Designing a nanobody against a bacterial HEPN domain-containing protein

An aspartate in a loop of this bacterial HEPN domain-containing protein meets all three binding loops (CDRs) of the starting nanobody. The rest of the site consists of loop residues and nearby helices.

Target sequence: MSEDFASAAVRHFRDGTLLEGERRIPNADQLFGFAAECAIKSALVGLPGCADSGGLARKHVVHIDELWGRAQLQSIQKRYPGLMAVLKGLQQPFADWSTNQRYGPDDIVTEEVLKCHHRAALRVLGSVGLSGVRREE

Starting nanobody: QVQLVESGGGLVQAGGTLKLSCAASGSIFIIGPMAWYRQAPGKQRELVASIHRNGYISYADSVKGRFTISKDNAENTLYLRMNSLKPEDTAVYYCKAIVKSGGILRAYWGQGTQVTVSS

Predicted starting complex, target first:
Amino acid sequence: MSEDFASAAVRHFRDGTLLEGERRIPNADQLFGFAAECAIKSALVGLPGCADSGGLARKHVVHIDELWGRAQLQSIQKRYPGLMAVLKGLQQPFADWSTNQRYGPDDIVTEEVLKCHHRAALRVLGSVGLSGVRREE
Amino acid sequence: QVQLVESGGGLVQAGGTLKLSCAASGSIFIIGPMAWYRQAPGKQRELVASIHRNGYISYADSVKGRFTISKDNAENTLYLRMNSLKPEDTAVYYCKAIVKSGGILRAYWGQGTQVTVSS
């Protein structure tokens, strides 16, 4: 079985949006971090030198807070210039995100942090061609 | 470990001004937001103001226009300037910081500083 980072990115973003609408702030925030991470990994997995027959290269098997810097590659600039513009244009938006926050108190994540992570995730998904937002009609 | 020490509280008449400080010390990589909370006797602790590491600021509706949060990154010190103080602002004020060290986020709280506003 192989990973499906693109499908995972969209799923995490949609579920994060649902939880945000229900004011489930810490879990929504976790999911937006995972959505951005999976979206970047979906771009990396198809690039030479970033994956092999066993999957994503080990240097890219990290979470979004480290991945943001590691994904700033010339191959990303060439194949995904929109993603590179997001990575360079936003100043480490997930530096204040961590998987360990799932063990933290309910107020470990503020609404301002969640909004920043949501917006960053949306821009990342869009930059790699993923539909992450379900519009109300 | 991170320590947060509040100061600047005290007794003041209604309409007065106070400036609270929260000095952060220890091995610090302050990544997330810093905030002021307050707790009046018999009430739940409430958020007063927060400042995101990216500069976004939020205030509780009850203090907008009267309180100003700011941070001195060089000194790792959070401030709260409180103008036009009212008796309902009477509370213990707490500093909170979210700190990331070794990939782990942790919340730290100060011991609190008492603010009392007399009518």
């Amino acid at each position: 079985m192989s990973e499906d980072f693109a499908s995972a990115a969209v799923r995490h973003f949609r579920d994060g949006t649902l939880l945000e609408g229900e004011r489930r702030i810490p879990n929504a925030d976790q999911l937006f971090g995972f959505a951005a991470e999976c979206a970047i990994k979906s771009a990396l997995v198809g690039l030479p030198g970033c994956a092999d027959s066993g999957g994503l290269a080990r240097k890219h098997v990290v979470h979004i807070d480290e991945l943001w810097g590691r994904a700033q590659l010339q191959s990303i600039q060439k194949r995904y210039p929109g993603l590179m513009a997001v990575l360079k244009g936003l100043q480490q938006p997930f530096a204040d995100w961590s998987t360990n926050q799932r063990y933290g108190p309910d107020d470990i994540v503020t609404e301002e942090v969640l909004k920043c992570h949501h917006r960053a995730a949306l821009r990342v998904l869009g930059s790699v061609g993923l539909s992450g937002v379900r519009r109300e009609e | 470990q991170v320590q947060l020490v509040e100061s600047g509280g005290g007794l003041v008449q209604a309409g007065g001004t106070l400036k609270l400080s929260c000095a952060a010390s220890g091995s610090i990589f302050i990544i997330g937001p810093m905030a002021w909370y307050r707790q009046a006797p018999g009430k739940q602790r409430e958020l007063v103001a927060s400042i995101h590491r990216n500069g976004y600021i939020s205030y509780a509706d009850s203090v907008k226009g009267r309180f100003t949060i700011s941070k001195d990154n060089a000194e790792n010190t959070l401030y709260l300037r409180m103008n036009s103080l009212k008796p309902e602002d009477t509370a213990v004020y707490y500093c909170k910081a979210i700190v990331k060290s070794g990939g782990i986020l942790r919340a730290y709280w100060g011991q609190g500083t008492q603010v009392t506003v007399s009518s």

Every structure and effect described here comes from a computer model of the interface, not from measurement. Residues are numbered sequentially along each chain, not by an antibody scheme.

The aspartate is target Asp96, against which the binder places Ile31 from CDR1, Arg53 from CDR2 and Leu105 from CDR3. Binder His52 rests on the target helix carrying Glu112, Val113 and Cys116. Each candidate is made by mutating the best design so far and is compared with it.

Problem. What does Asn54→Asp in CDR2 do to the starting design?

Solution. Predicted affinity decreases sharply. Asn54 has no consistent contact with the target, and the candidate has no reliably modelled complex, so the contacts do not explain the loss. The starting design stays.

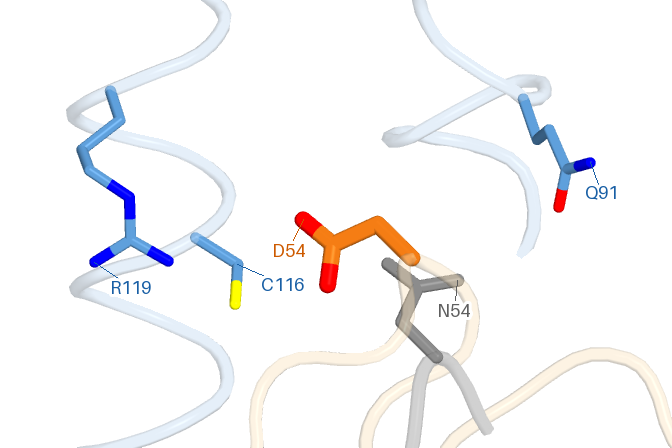
Asn54→Asp near target Gln91, Cys116 and Arg119, with the old side chain in gray, the new one in orange and target residues in blue. Here and below, any dashes link polar atoms that lie close in one sampled model; the discussion ignores those that don't recur across predictions.

Problem. How does Arg53→Ser, one position earlier, fare?

Solution. It is predicted to be very damaging and is dropped. Arg53 hydrogen-bonds to the backbone of target Gln92 and lies against target Asp96, forming a salt bridge. Serine lacks both the reach and the charge, which may be why this candidate finds no convincing position on the target.

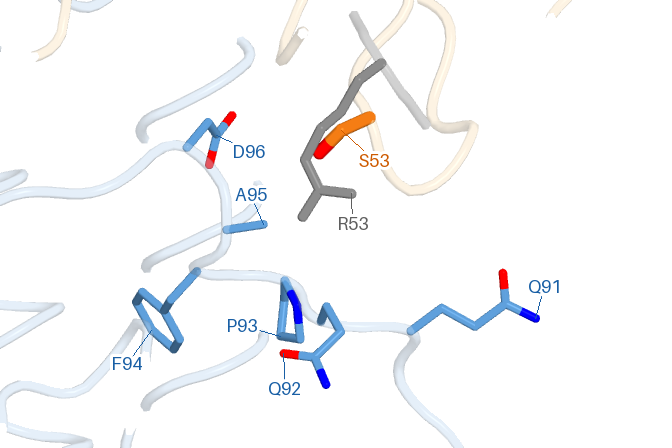
Arg53→Ser beside the target loop from Gln91 to Asp96.

Problem. What follows from adding a methyl group in CDR1 with Gly32→Ala?

Solution. The candidate ranks far lower, so glycine stays. Gly32 only grazes target Asp96, and with alanine the binding mode becomes uncertain. The loop may need a backbone shape that favors glycine.

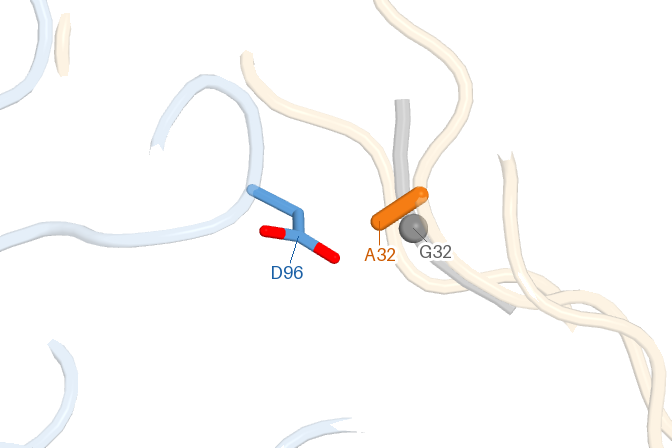
Gly32→Ala beside target Asp96.

Problem. What is the effect of Leu105→Phe in CDR3?

Solution. It is predicted to impair binding severely and is not kept. Leu105 nestles against target Asp96, Trp97, Ser98 and Gln101. No dependable complex emerges with phenylalanine, perhaps because a flat ring fits that surface less well than leucine's branched tip.

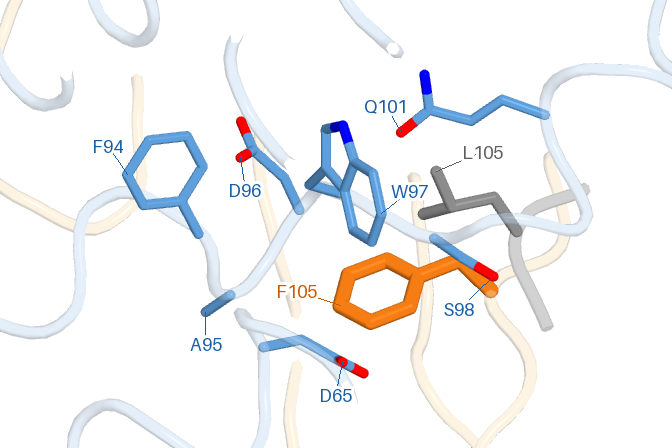
Leu105→Phe among target residues including Asp96, Trp97, Ser98 and Gln101.

Problem. Where does Ser58→His in CDR2 rank?

Solution. It ranks about the same, and the starting design remains. Ser58 touches and hydrogen-bonds to target Glu112, whereas histidine only brushes it. Binder Ile31 also loses its packing against target Ala95 and Asp96, suggesting that these contacts contribute little.

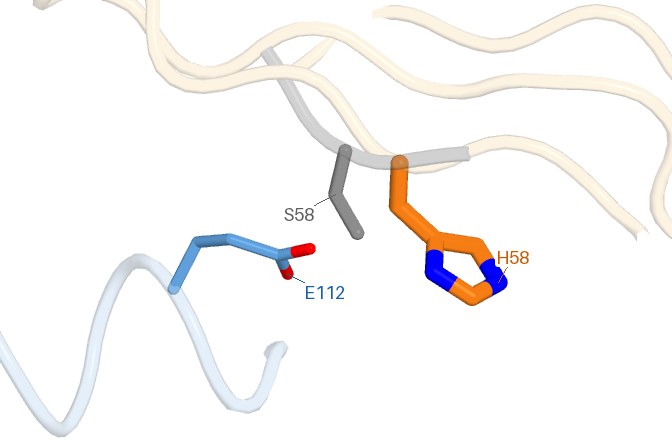
Ser58→His beside target Glu112.

Problem. How does a shorter side chain in CDR3, Leu105→Val, perform?

Solution. Predicted affinity decreases greatly, and leucine stays. The candidate cannot be placed with confidence, and valine probably falls short of the surface around target Trp97 and Gln101. Together with the phenylalanine result, this suggests that shape matters here as well as hydrophobicity.

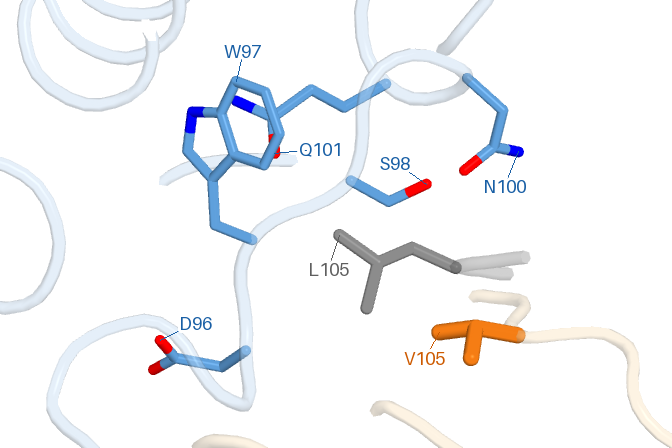
Leu105→Val laid onto the earlier design's pose, with target Asp96, Trp97, Ser98, Asn100 and Gln101.

Problem. What happens with Ile31→Leu + Pro33→Leu + Ser58→Arg, across CDR1 and CDR2?

Solution. The combination is predicted to be strongly deleterious and is discarded. Beforehand, Ile31 meets target Ala95 and Asp96, Pro33 meets target Val113, and Ser58 bonds to target Glu112. Afterwards there is no trustworthy arrangement. Extra bulk facing the helix is a possible cause, but no mutation can be singled out.

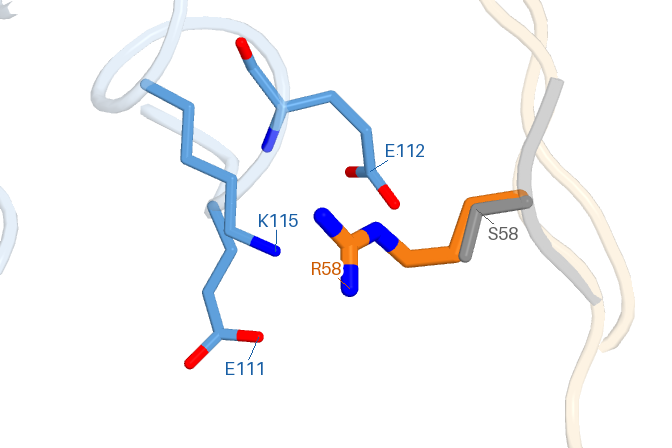
Ser58→Arg laid onto the earlier design's pose, with target Glu111, Glu112 and Lys115.

Problem. What does Lys100→Tyr do in CDR3?

Solution. It ranks far lower, so lysine is retained. Lys100 forms a salt bridge with target Asp65 and hydrogen-bonds to the backbone of target Ala95 and Trp97. An acid and backbone carbonyls suit an ammonium group, and neutral tyrosine, which yields no clear binding mode, probably cannot satisfy them together.

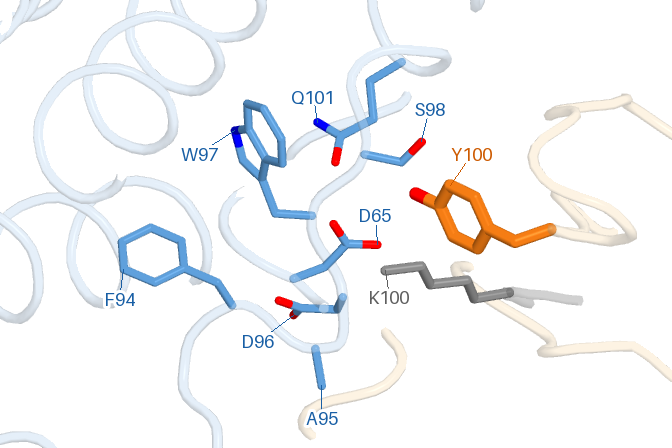
Lys100→Tyr with target residues including Asp65, Ala95 and Trp97.

Problem. How does the design respond to Ile98→Trp, also in CDR3?

Solution. The mutation is predicted to be highly damaging and is set aside. Ile98 makes a hydrophobic contact with target Ile108. The much larger indole may not fit there, though the modelled complex is too uncertain to show this.

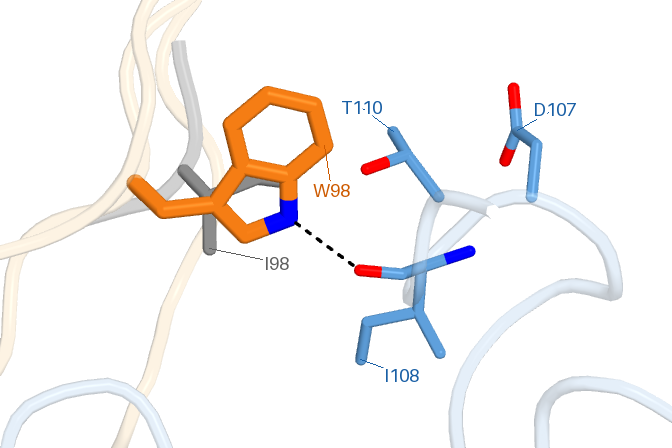
Ile98→Trp near target Asp107, Ile108 and Thr110.

Problem. What comes of Ile28→Asp + Ile31→Leu + Arg53→Ser, in CDR1 and CDR2?

Solution. Predicted affinity decreases steeply, and none is carried forward. Ile28 has no regular target partner, while Ile31 and Arg53 both lean on target Asp96. The candidate has no settled placement. Arg53→Ser is damaging alone in this background and could account for the result.

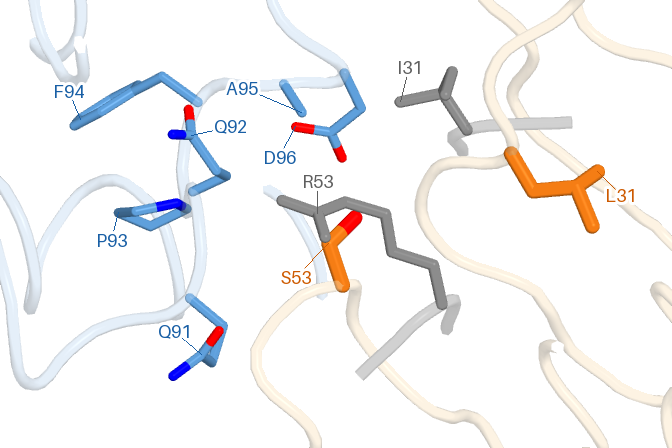
Arg53→Ser and Ile31→Leu beside the target loop from Gln91 to Asp96.

Problem. How does Arg53→Tyr + Tyr56→Phe + Gly103→Asp, spanning CDR2 and CDR3, compare?

Solution. It ranks far lower and is dropped. Tyr56 has no stable contact to lose, but Arg53 pairs with target Asp96 and the Gly103 backbone hydrogen-bonds to target Ser98. A more negative binder may suit this acidic region poorly, though without a credible complex the cause remains open.

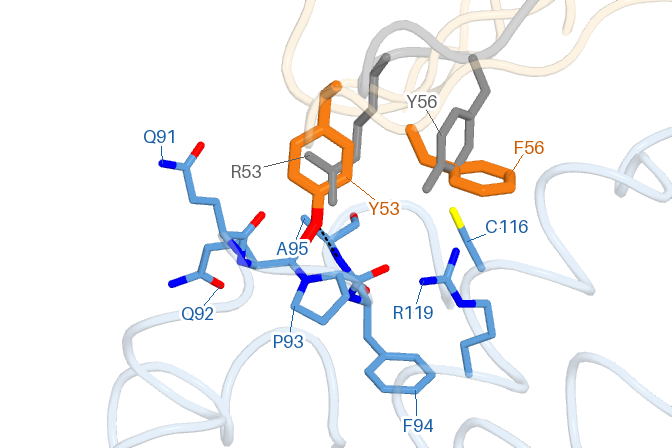
Arg53→Tyr and Tyr56→Phe with target Gln91 through Ala95, Cys116 and Arg119.

Problem. What about one mutation in each CDR, Ile31→Asp + Tyr56→Phe + Leu105→Met?

Solution. Together they are predicted to impair binding greatly, leaving the starting design in place. No reliable new contacts can be read. An acid replaces Ile31 next to target Asp96, and flexible methionine replaces the leucine resting against target Trp97, so either could contribute.

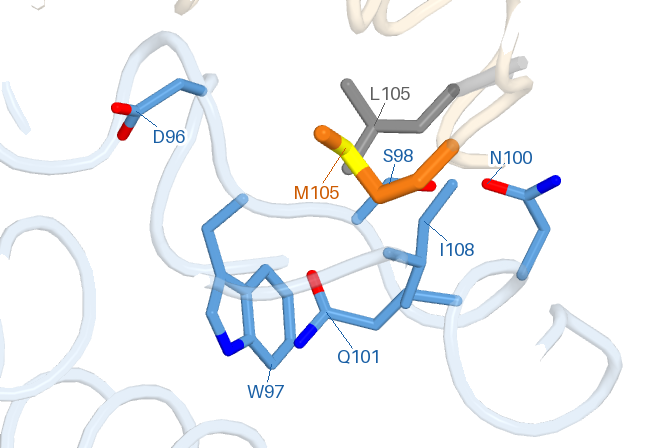
Leu105→Met laid onto the earlier design's pose, with target residues including Asp96, Trp97, Gln101 and Ile108.

Problem. What does Gly103→Tyr do in CDR3?

Solution. It is predicted to be very deleterious, and glycine stays. Gly103 reaches target Ser98 through its backbone, while the tyrosine candidate has no well-defined position on the target. The ring may disturb the shape of CDR3, but the contacts do not establish this.

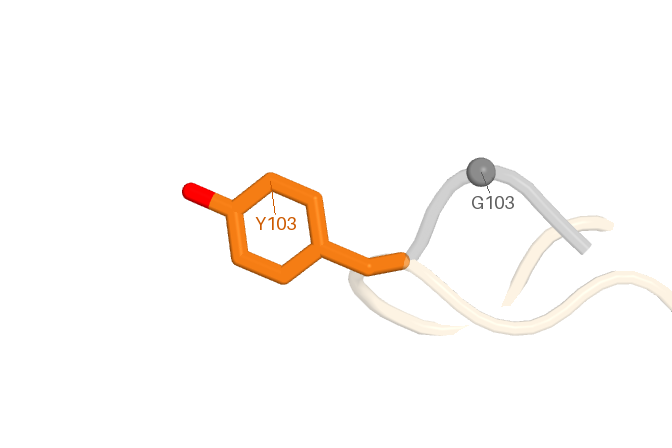
Gly103→Tyr laid onto the earlier design's pose, with no target residue close enough to be drawn.

Problem. What is the effect of Pro33→Ser in CDR1?

Solution. Predicted affinity increases, and this becomes the best design so far. Proline lies against target Val113, whereas serine only skims target Thr110 and Val113. Binder Lys100 gains packing against target Asp96, but Ile31 loses its packing and Arg53 its salt bridge. These contacts do not readily explain the gain; removing the rigid proline may let the loops settle differently.

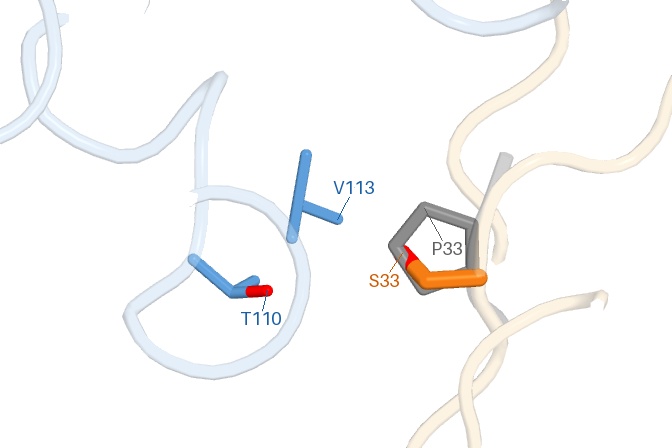
Pro33→Ser near target Thr110 and Val113.

Problem. With binder Ser33 in place, how does Ser50→Tyr + Arg53→Ser + Asn54→Asp in CDR2 fare?

Solution. It is predicted to be highly advantageous, and all three mutations are carried forward. Tyr50 packs against target Glu112, replacing serine's hydrogen bond. Ser53 keeps the bond to the backbone of target Gln92 but gives up packing against Asp96. Where Asn54 scarcely reaches target Cys116, Asp54 sits against target Leu90 and Pro93, bonds backbone to backbone with Gln91 and forms a salt bridge with Arg119. Elsewhere, binder His52 shifts from target Val113 to Pro93, binder Gly103 gains a backbone bond to target Asn100, and binder Lys96 lets go of target Asp107.

Two of these mutations are very damaging alone in the starting design. A smaller residue at 53 may let Asp54 approach target Arg119, but binder Ser33 and Tyr50 could matter as much, so the credit belongs to the combination.

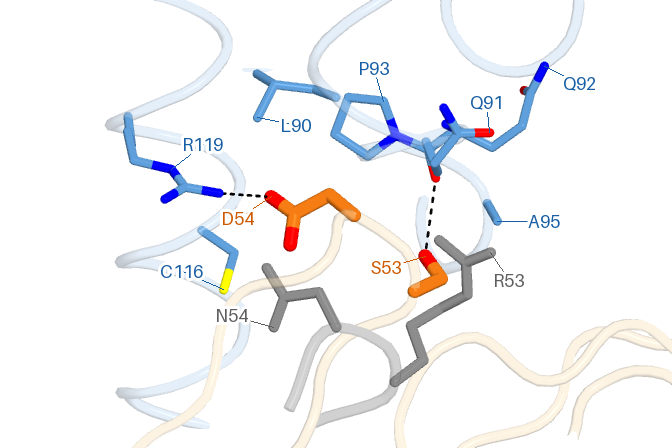
Arg53→Ser and Asn54→Asp with target residues including Leu90, Gln91, Gln92, Pro93 and Arg119.

Problem. What does Tyr56→Ser do in this version of CDR2?

Solution. It is predicted to improve binding and joins the best design so far. Tyr56 by now lies against target Cys116 and Arg119, and serine exchanges that packing for a hydrogen bond to Arg119. Binder Ser33 gains a hydrogen bond to target Asp96, while binder His52 leaves target Pro93 and Asp96 to pack against Glu112 and bond to its backbone. A small polar side chain may let CDR2 sit more snugly on the helix.

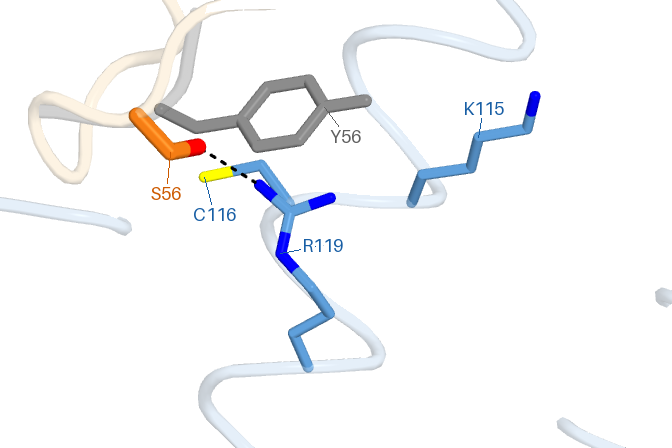
Tyr56→Ser near target Lys115, Cys116 and Arg119.

Problem. How does Gly103→Gln in CDR3 compare?

Solution. It is predicted to be neutral and is not adopted. The Gly103 backbone bonds to target Ser98 and Asn100. Glutamine keeps the backbone bond to Ser98, adds side-chain bonds to target Asp65 and Ser98, and packs against Asn100 instead of bonding to it. The gains may be offset by the lost bond and the cost of ordering a flexible side chain.

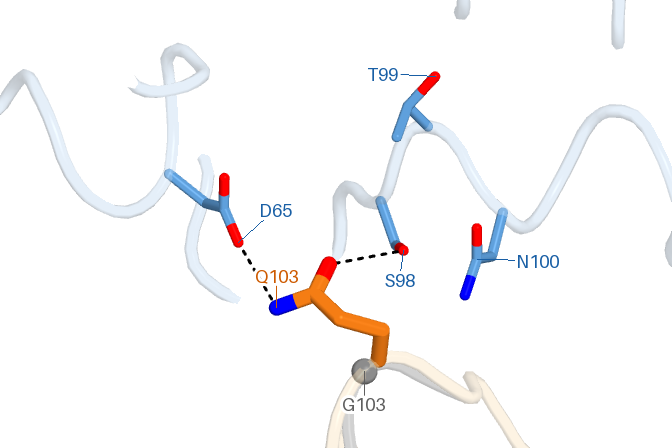
Gly103→Gln with target Asp65, Ser98, Thr99 and Asn100.

The best design overall carries Pro33→Ser + Ser50→Tyr + Arg53→Ser + Asn54→Asp + Tyr56→Ser. It ranks far higher than the start, and its interface is predicted with confidence.

Final nanobody: QVQLVESGGGLVQAGGTLKLSCAASGSIFIIGSMAWYRQAPGKQRELVAYIHSDGSISYADSVKGRFTISKDNAENTLYLRMNSLKPEDTAVYYCKAIVKSGGILRAYWGQGTQVTVSS

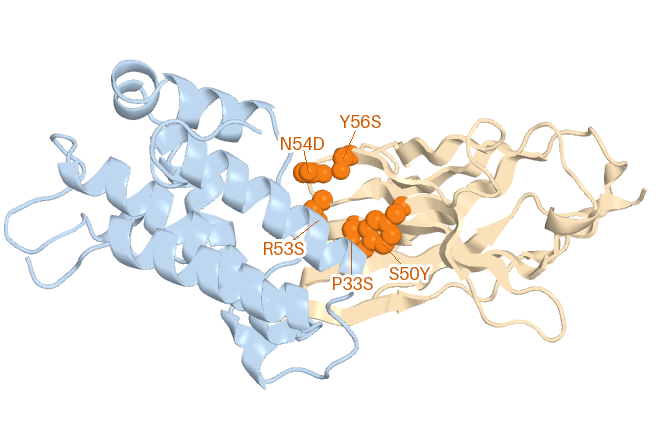
The whole final complex, with the target in pale blue, the binder in pale orange and the side chains that differ from the start as orange spheres.

The predictions favor a binder that holds both the target loop around Asp96 and the helix running from Glu112 to Arg119. In CDR3, that means lysine at 100 for target Asp65 and the loop backbone, leucine at 105 against target Asp96 through Ser98, isoleucine at 98, and a backbone at 103 free to bond to target Ser98. Serines at binder positions 33 and 53 hydrogen-bond to target Asp96 in the final model, so a salt bridge to it appears unnecessary. Along the helix, the favored arrangement puts binder Tyr50, His52 and framework Leu47 against target Glu112, with an acid at 54 and a small hydroxyl side chain at 56 facing target Arg119.

The predictions disfavor alanine at binder position 32, bulky aromatics at 98, 100, 103 and 105, and valine at 105, all tested in the starting design. They favor Ser53 and Asp54 together, alongside Ser33 and Tyr50, and argue against adding either to the starting design alone.